Antibody recognition of a Lentinula TUDOR domain-containing protein

The target was the hypervirulence associated protein TUDOR domain-containing protein from Lentinula, possibly a single domain of it.

Target sequence: MADKLSKGQEVSWKWGGGNPSGVIEEIVADGKVEVTSNKGNTTTRIGRGEDDPAVKISRKGNDVVKLAHELNEVKDSE

Starting antibody Fv, numbered sequentially along each chain: VH: QVQLVQSGAEVKKPGASVKVSCKASGYTFTDYMMNWVRQAPGQGLEWIGVIDPLDGKAWLDQKFKDRVTITVDKSTSTAYMELSSLRSEDTAVYYCARRSFTDKAWDYWGQGTLVTVSS VL: EIVLTQSPATLSLSPGERATLSCRASESLLSDGTNLLNWFQQKPGQPPKLLIHAASTLESGVPSRFSGSGSGTDFTLTISSLEPEDFAVYFCQQLLSDEITFGGGTKVEIK

This is the structural model for those sequences.
Amino acid sequence: MADKLSKGQEVSWKWGGGNPSGVIEEIVADGKVEVTSNKGNTTTRIGRGEDDPAVKISRKGNDVVKLAHELNEVKDSE
Amino acid sequence: QVQLVQSGAEVKKPGASVKVSCKASGYTFTDYMMNWVRQAPGQGLEWIGVIDPLDGKAWLDQKFKDRVTITVDKSTSTAYMELSSLRSEDTAVYYCARRSFTDKAWDYWGQGTLVTVSS
Amino acid sequence: EIVLTQSPATLSLSPGERATLSCRASESLLSDGTNLLNWFQQKPGQPPKLLIHAASTLESGVPSRFSGSGSGTDFTLTISSLEPEDFAVYFCQQLLSDEITFGGGTKVEIK
Repeated sequence: MADKLSKGQEVSWKWGGGNPSGVIEEIVADGKVEVTSNKGNTTTRIGRGEDDPAVKISRKGNDVVKLAHELNEVKDSE
Repeated sequence: QVQLVQSGAEVKKPGASVKVSCKASGYTFTDYMMNWVRQAPGQGLEWIGVIDPLDGKAWLDQKFKDRVTITVDKSTSTAYMELSSLRSEDTAVYYCARRSFTDKAWDYWGQGTLVTVSS
Repeated sequence: EIVLTQSPATLSLSPGERATLSCRASESLLSDGTNLLNWFQQKPGQPPKLLIHAASTLESGVPSRFSGSGSGTDFTLTISSLEPEDFAVYFCQQLLSDEITFGGGTKVEIK
């Protein structure tokens, strides 16, 4: 759920042949979020309001941008 | 210069196991997913699975879930694929291939490892 | 499982001719504006070589005579004028599903 997402939370997503994970860095309800890969490729998402914000996710140099509806929570045992 | 160098050819009997290695160099090992694919003689390509070297999580094609283990050793930048309970239809060339995280390109492949299973 | 059907199985042509290779997917490969389909070339005794990702994006170092087109379920690899080194097997690959699949290949051979 978009209203349950917070900076620092671990999330995963469908990748196509895997479900990688990373840590939420930024959540933007109204605005553009953009990441650039090590190969120079740019991925952009535009937040669709508070119910489906754009989310920047950190993977130590392979950052990803997704809409909230694409994300799943990763629950750790702590 | 990116390189993926695989271990040498193997000859095995049915029921045995094989473990193929894939040593990566020329890039940051944990920045790319590592796939395993095989190709039987005269046939097409078959995906076995993928591993995320950052956290060691692996995902396998359903066909292989009970017989394959994919692992990494981050200290040596090496990926491994182990296939157990070998059968004659497992005779194939086994490839590792890195996958770009952002554009999903499979831009570098290992040279291939021939595994022959004969009774 | 997403099935990729390549046609023809064999394409017999001469150098200088145009090659048109088809890949048809059992369901749409379009995801968030991107077609998740790659094209590979493979020569005997060699690993596959990536030619095109995202249906139409040519990889660095691949000659401009190669191009990819199509969207959804129907995709085409075109070689505008065949060179001697282009006689090989070509595979398509989908990256949409949880299980990656490849087409059966099209062998481009000298007539």

All structures and effects on binding were computed rather than measured.

The first variant, heavy-chain R99→S, ranked about level with the starting design. In CDR-H3, the arginine had lain against target W15 and hydrogen-bonded to the backbone of W15 and G16, whereas serine only grazed W15. Heavy-chain F101 and T102 also lost some packing, while light-chain L96 gained a backbone hydrogen bond to target K14. Well connected as it looked, the arginine was apparently dispensable. The starting sequence remained the working design.

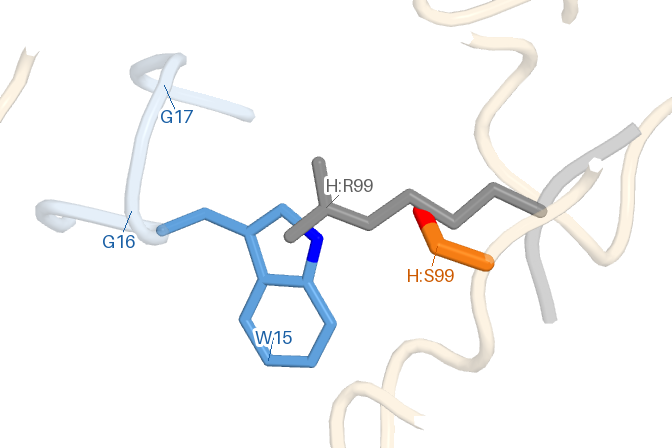
Heavy-chain R99→S, with the old side chain in gray, the new one in orange and target W15, G16 and G17 in blue. In every panel, a dashed line is a polar contact in that particular model; the text counts only contacts that most of the models share.

Light-chain L95→V left the predicted affinity essentially unchanged and was not kept. Both leucine and the smaller valine at this CDR-L3 position only brushed target W15 and G16, so there was probably little to lose by shortening the side chain.

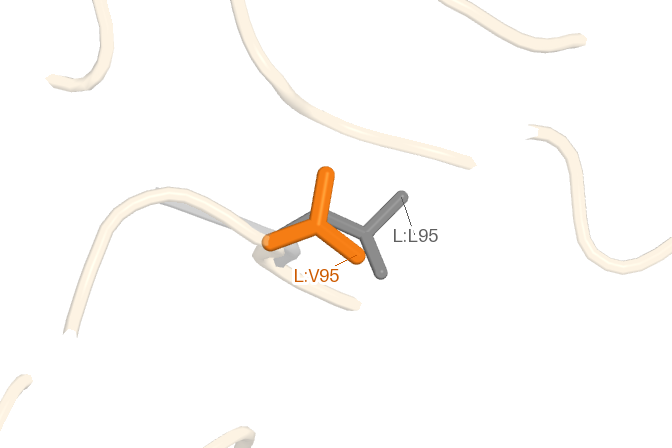
Light-chain L95→V, with no target residue near enough to be drawn.

The light-chain pair D32→Q/S97→N ranked far lower and was dropped. D32, in CDR-L1, had sat near the like charge of target E70, and S97, in CDR-L3, had shared a backbone-to-backbone hydrogen bond with target G17. A neutral glutamine could in principle have eased the repulsion, but the variant could not be placed reliably on the target, and the loss could not be assigned to either substitution.

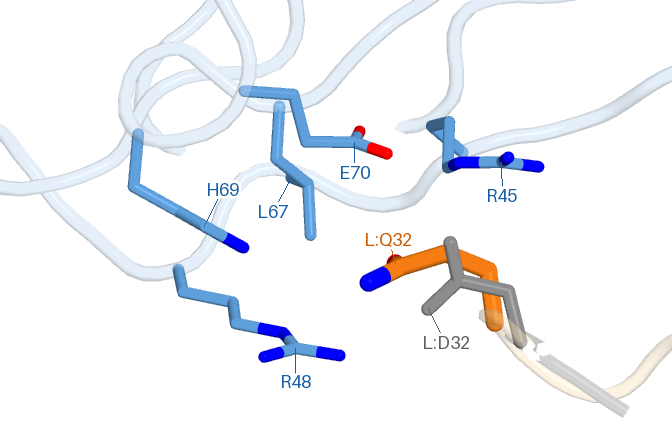
Light-chain D32→Q among target R45, R48, L67, H69 and E70.

For light-chain S97→Y, the predicted effect was negative, and serine stayed. Again no dependable binding geometry emerged. A backbone hydrogen bond such as the one to target G17 needs the two chains to approach closely, and a bulky ring may have hindered that.

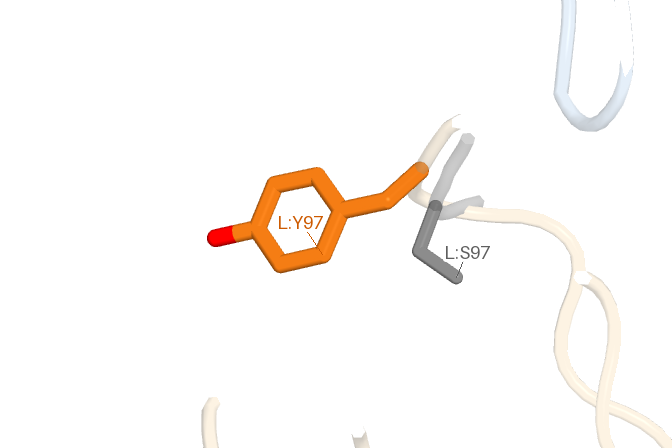
Light-chain S97→Y, with no target residue within drawing range.

Heavy-chain T102→D was expected to enhance affinity and entered the working design. Threonine at this CDR-H3 position had simply rested against target S37. Aspartate packed against both S37 and N41 of the target and formed hydrogen bonds with them. A carboxylate readily accepts hydrogen bonds from hydroxyl and amide groups, which probably suited it to this polar patch.

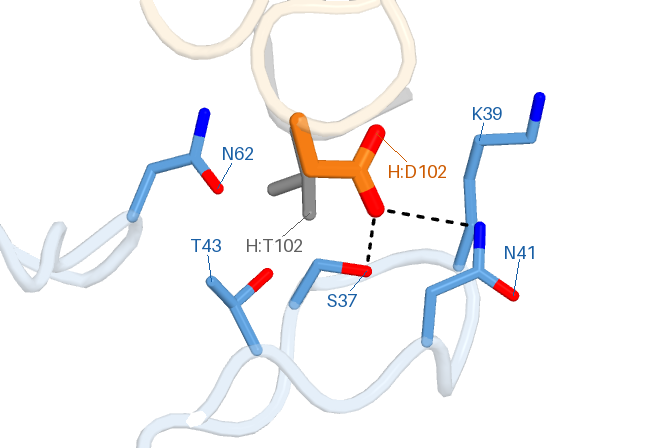
Heavy-chain T102→D beside target S37, K39, N41, T43 and N62.

Heavy-chain D55→N/R99→Q came out ahead in the prediction, and both substitutions were carried forward. In CDR-H2, D55 had hardly reached target S21, whereas asparagine, which can both donate and accept, formed a hydrogen bond with it. Q99 gave up the arginine's hold on target W15 and G16 and only skimmed them. The surroundings adjusted: heavy-chain S100 gained a backbone hydrogen bond to target W15, and heavy-chain M33 shifted from target W15 to P20. Heavy-chain D31 settled against target N62, while heavy-chain F101 lost its packing on target N62 and V64. The new bond to S21 was a plausible contributor, but this variant did not separate the two substitutions.

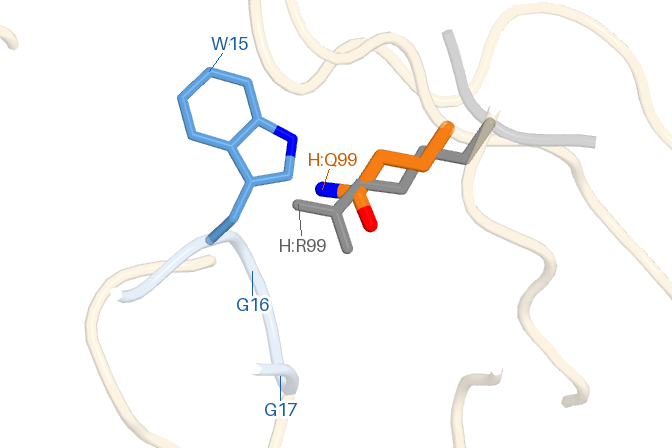
Heavy-chain R99→Q next to target W15, G16 and G17.

Combining heavy-chain Y32→R/light-chain L96→F was computed to be strongly unfavorable, and neither was retained. The CDR-H1 tyrosine had leaned on target K39, and the leucine had made only glancing contact with target K14. Arginine would bring a positive charge toward a lysine, and phenylalanine would add bulk to CDR-L3. Without a trustworthy model of the complex, both explanations remained conjecture.

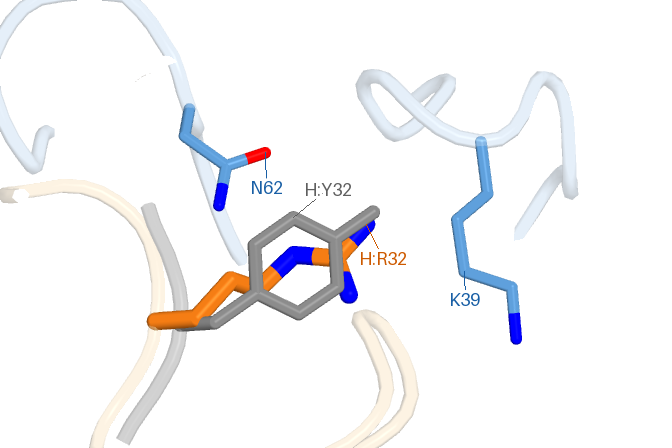
Heavy-chain Y32→R, overlaid on the working design's pose, with target K39 and N62.

Heavy-chain K104→N ranked higher and became the working design. The CDR-H3 lysine had been packing against target W15. Asparagine preserved that contact and added a hydrogen bond to the same residue, which may have accounted for the gain. Heavy-chain M33 also regained its packing on target W15, and heavy-chain D31 and D102 picked up contacts with target N38 and K39, respectively, while losing their hydrogen bonds to target N62 and N41.

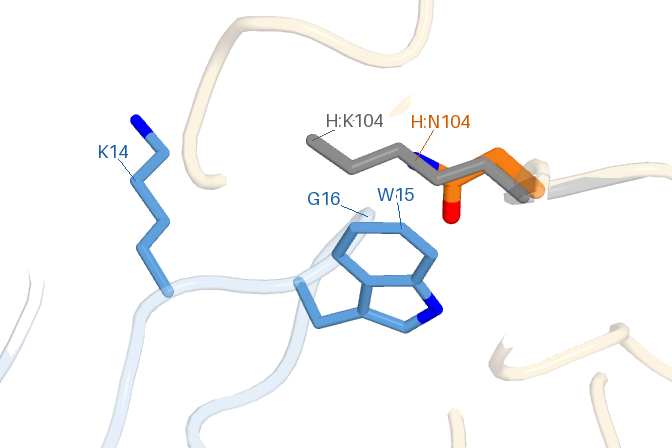
Heavy-chain K104→N alongside target K14, W15 and G16.

The predicted effect of heavy-chain F101→I/N104→P was positive, and the pair was adopted. Phenylalanine had contacted target W15, P20 and R59, of which isoleucine kept P20 and R59. Proline lost the asparagine's hydrogen bond and scarcely met W15. Heavy-chain D102 recovered its bond to target N41, and heavy-chain Y32 took over its packing against target K39. However, heavy-chain M33 left target W15, and heavy-chain K74 came near the like charge of target K60. The contacts alone did not explain the gain. Proline may have stiffened CDR-H3 in a useful shape, but neither substitution was tested alone.

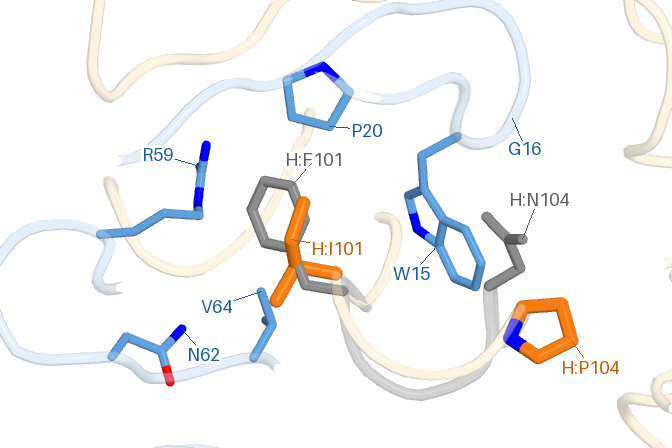
Heavy-chain F101→I/N104→P with target W15, G16, P20, R59, N62 and V64.

Heavy-chain N55→D/A105→G was computed to be roughly neutral, so the working design stood. Restoring aspartate removed the hydrogen bond to target S21, and glycine lost the alanine's faint contact with target K39. Heavy-chain K74 also ceased to sit near target K60. Either the S21 bond was worth little or other changes offset its loss, which cautioned against crediting N55 alone for the earlier gain.

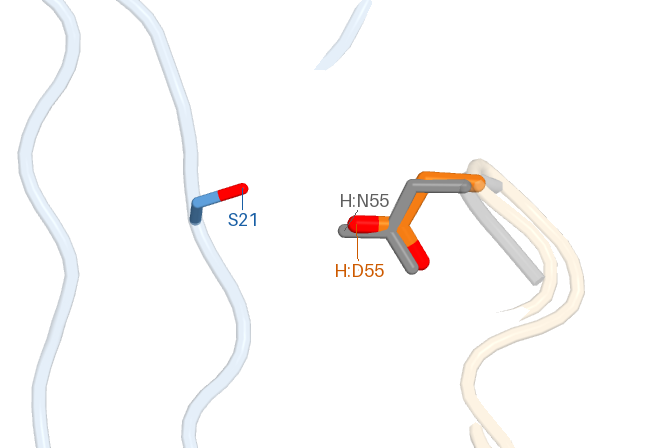
Heavy-chain N55→D near target S21.

With heavy-chain T30→S/light-chain L95→W, the antibody came out far behind in the prediction, and the pair was discarded. Serine, like threonine, only grazed target R59. Tryptophan extended the leucine's packing on target G16 to W15, and heavy-chain D107 gained a salt bridge with target K39, but heavy-chain D102 lost its hydrogen bond to target N41. These changes did not readily account for so large a drop. The indole may have crowded the target loop, although its effect was not isolated.

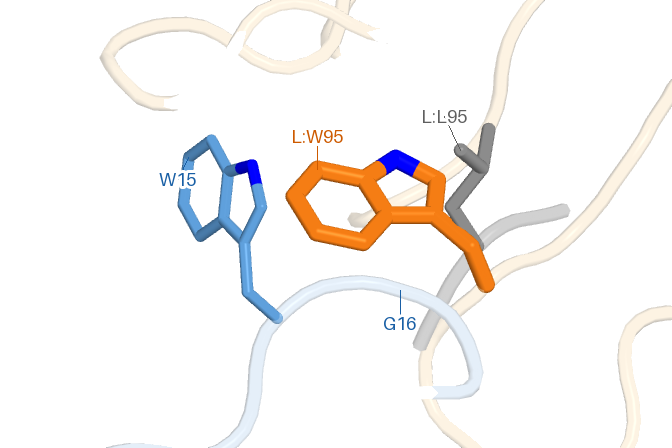
Light-chain L95→W beside target W15 and G16.

Heavy-chain D52→P/light-chain L95→I was expected to reduce affinity sharply and was set aside. D52, in CDR-H2, had formed a salt bridge with target R59, and L95 had rested on target G16. The variant gave no reliable bound arrangement. Proline removes the charge and constrains the backbone, making it a likelier cause than the conservative isoleucine, though the pairing left this unproven.

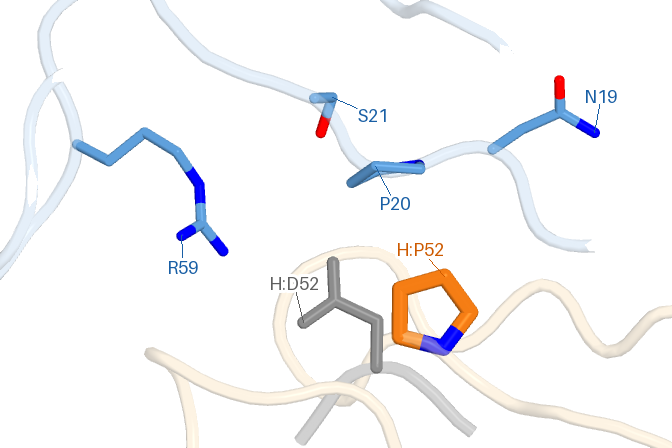
Heavy-chain D52→P with target N19, P20, S21 and R59.

Heavy-chain D31→P ranked lower, and aspartate was retained. This CDR-H1 residue had hydrogen-bonded to target N38 and packed against N38 and N62, whereas proline lay against target G61. Heavy-chain Y32 and I101 found new contacts, but heavy-chain L54 and N55 lost theirs with target K60 and S21, respectively. Losing a polar anchor and disturbing CDR-H2 probably outweighed the gains.

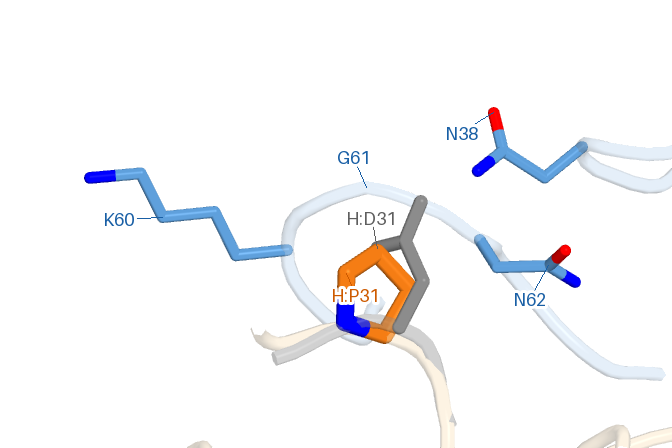
Heavy-chain D31→P among target N38, K60, G61 and N62.

Heavy-chain D102→Q was computed to be unfavorable and was not kept. In place of the aspartate's hydrogen bonds to target S37 and N41, the longer glutamine bonded to target N38 and the backbone of N38 and D63, and packed against S37 and N62. Heavy-chain D31 lost its hold on target N38, and heavy-chain Y32 left target K39. New contacts formed elsewhere too, but apparently did not make up for those displaced.

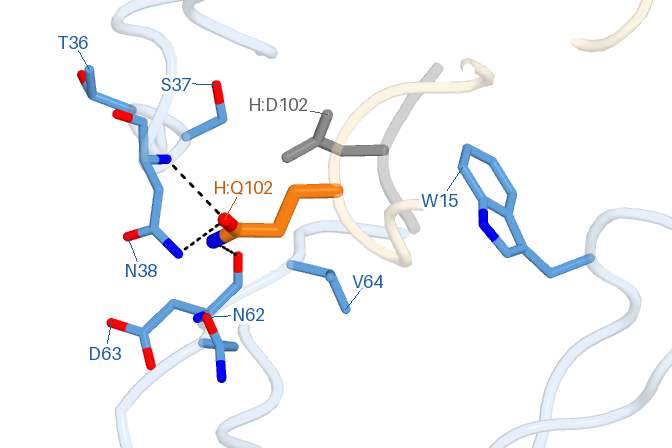
Heavy-chain D102→Q with target residues including S37, N38, N62 and D63.

Heavy-chain D102→N came out behind in the prediction, leaving the working design unchanged. Although nearly the size of aspartate, asparagine did not hydrogen-bond to target S37 or N41. It packed against S37 and bonded to the backbone of target D63 instead. Heavy-chain D107 gained a salt bridge with target K39, while CDR-H2 lost contacts with target S21 and K60. Together with the results for threonine and glutamine, this suggested that the position favored the carboxylate itself, beyond mere size or polarity.

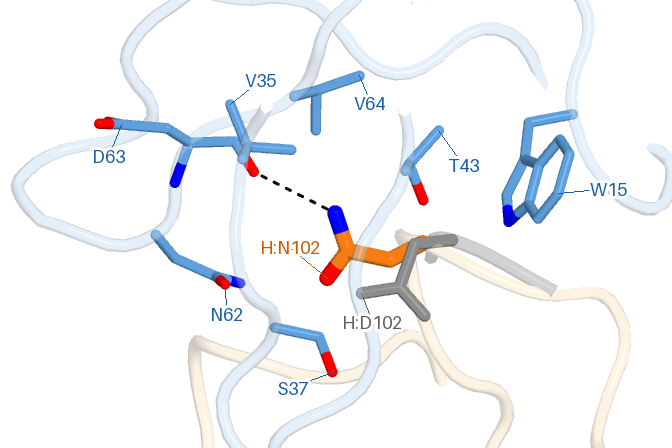
Heavy-chain D102→N with target residues including S37, T43, N62 and D63.

The best design overall carried heavy-chain D55→N/R99→Q/F101→I/T102→D/K104→P with an unchanged light chain. It ranked far higher than the starting antibody, and its interface was predicted with confidence.

Final sequence: VH: QVQLVQSGAEVKKPGASVKVSCKASGYTFTDYMMNWVRQAPGQGLEWIGVIDPLNGKAWLDQKFKDRVTITVDKSTSTAYMELSSLRSEDTAVYYCARQSIDDPAWDYWGQGTLVTVSS VL: EIVLTQSPATLSLSPGERATLSCRASESLLSDGTNLLNWFQQKPGQPPKLLIHAASTLESGVPSRFSGSGSGTDFTLTISSLEPEDFAVYFCQQLLSDEITFGGGTKVEIK

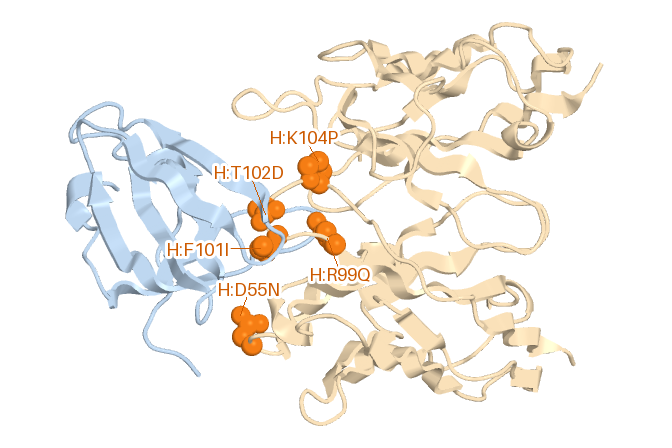
The whole final complex, with the target in pale blue, the antibody in pale orange and the side chains that differ from the start as orange spheres.

Against this target, the predictions favored short acidic side chains facing polar and basic residues. The clearest case was heavy-chain D102, which bonded to target S37 and N41 and outranked threonine, glutamine and asparagine. Heavy-chain D31 engaged target N38, and salt bridges joined heavy-chain D52 to target R59, heavy-chain D103 to target K39 and light-chain D98 to target K14, although none of these bridges was tested in isolation.

The favored design also supplied nonpolar cover. Heavy-chain M33, L54 and I101 lay over the region of target P20, R59 and K60, while heavy-chain W47, V50 and W59 and light-chain L95 and I100 lined the target's glycine-rich loop from G16 to N19. Long basic side chains were not needed at heavy-chain positions 99 and 104, where glutamine and proline served. The predictions disfavored proline at heavy-chain 31 and tyrosine at light-chain 97. On the weaker evidence of paired substitutions, they also argued against proline at heavy-chain 52, arginine at heavy-chain 32, large aromatic rings at light-chain 95 and 96, and light-chain D32→Q/S97→N.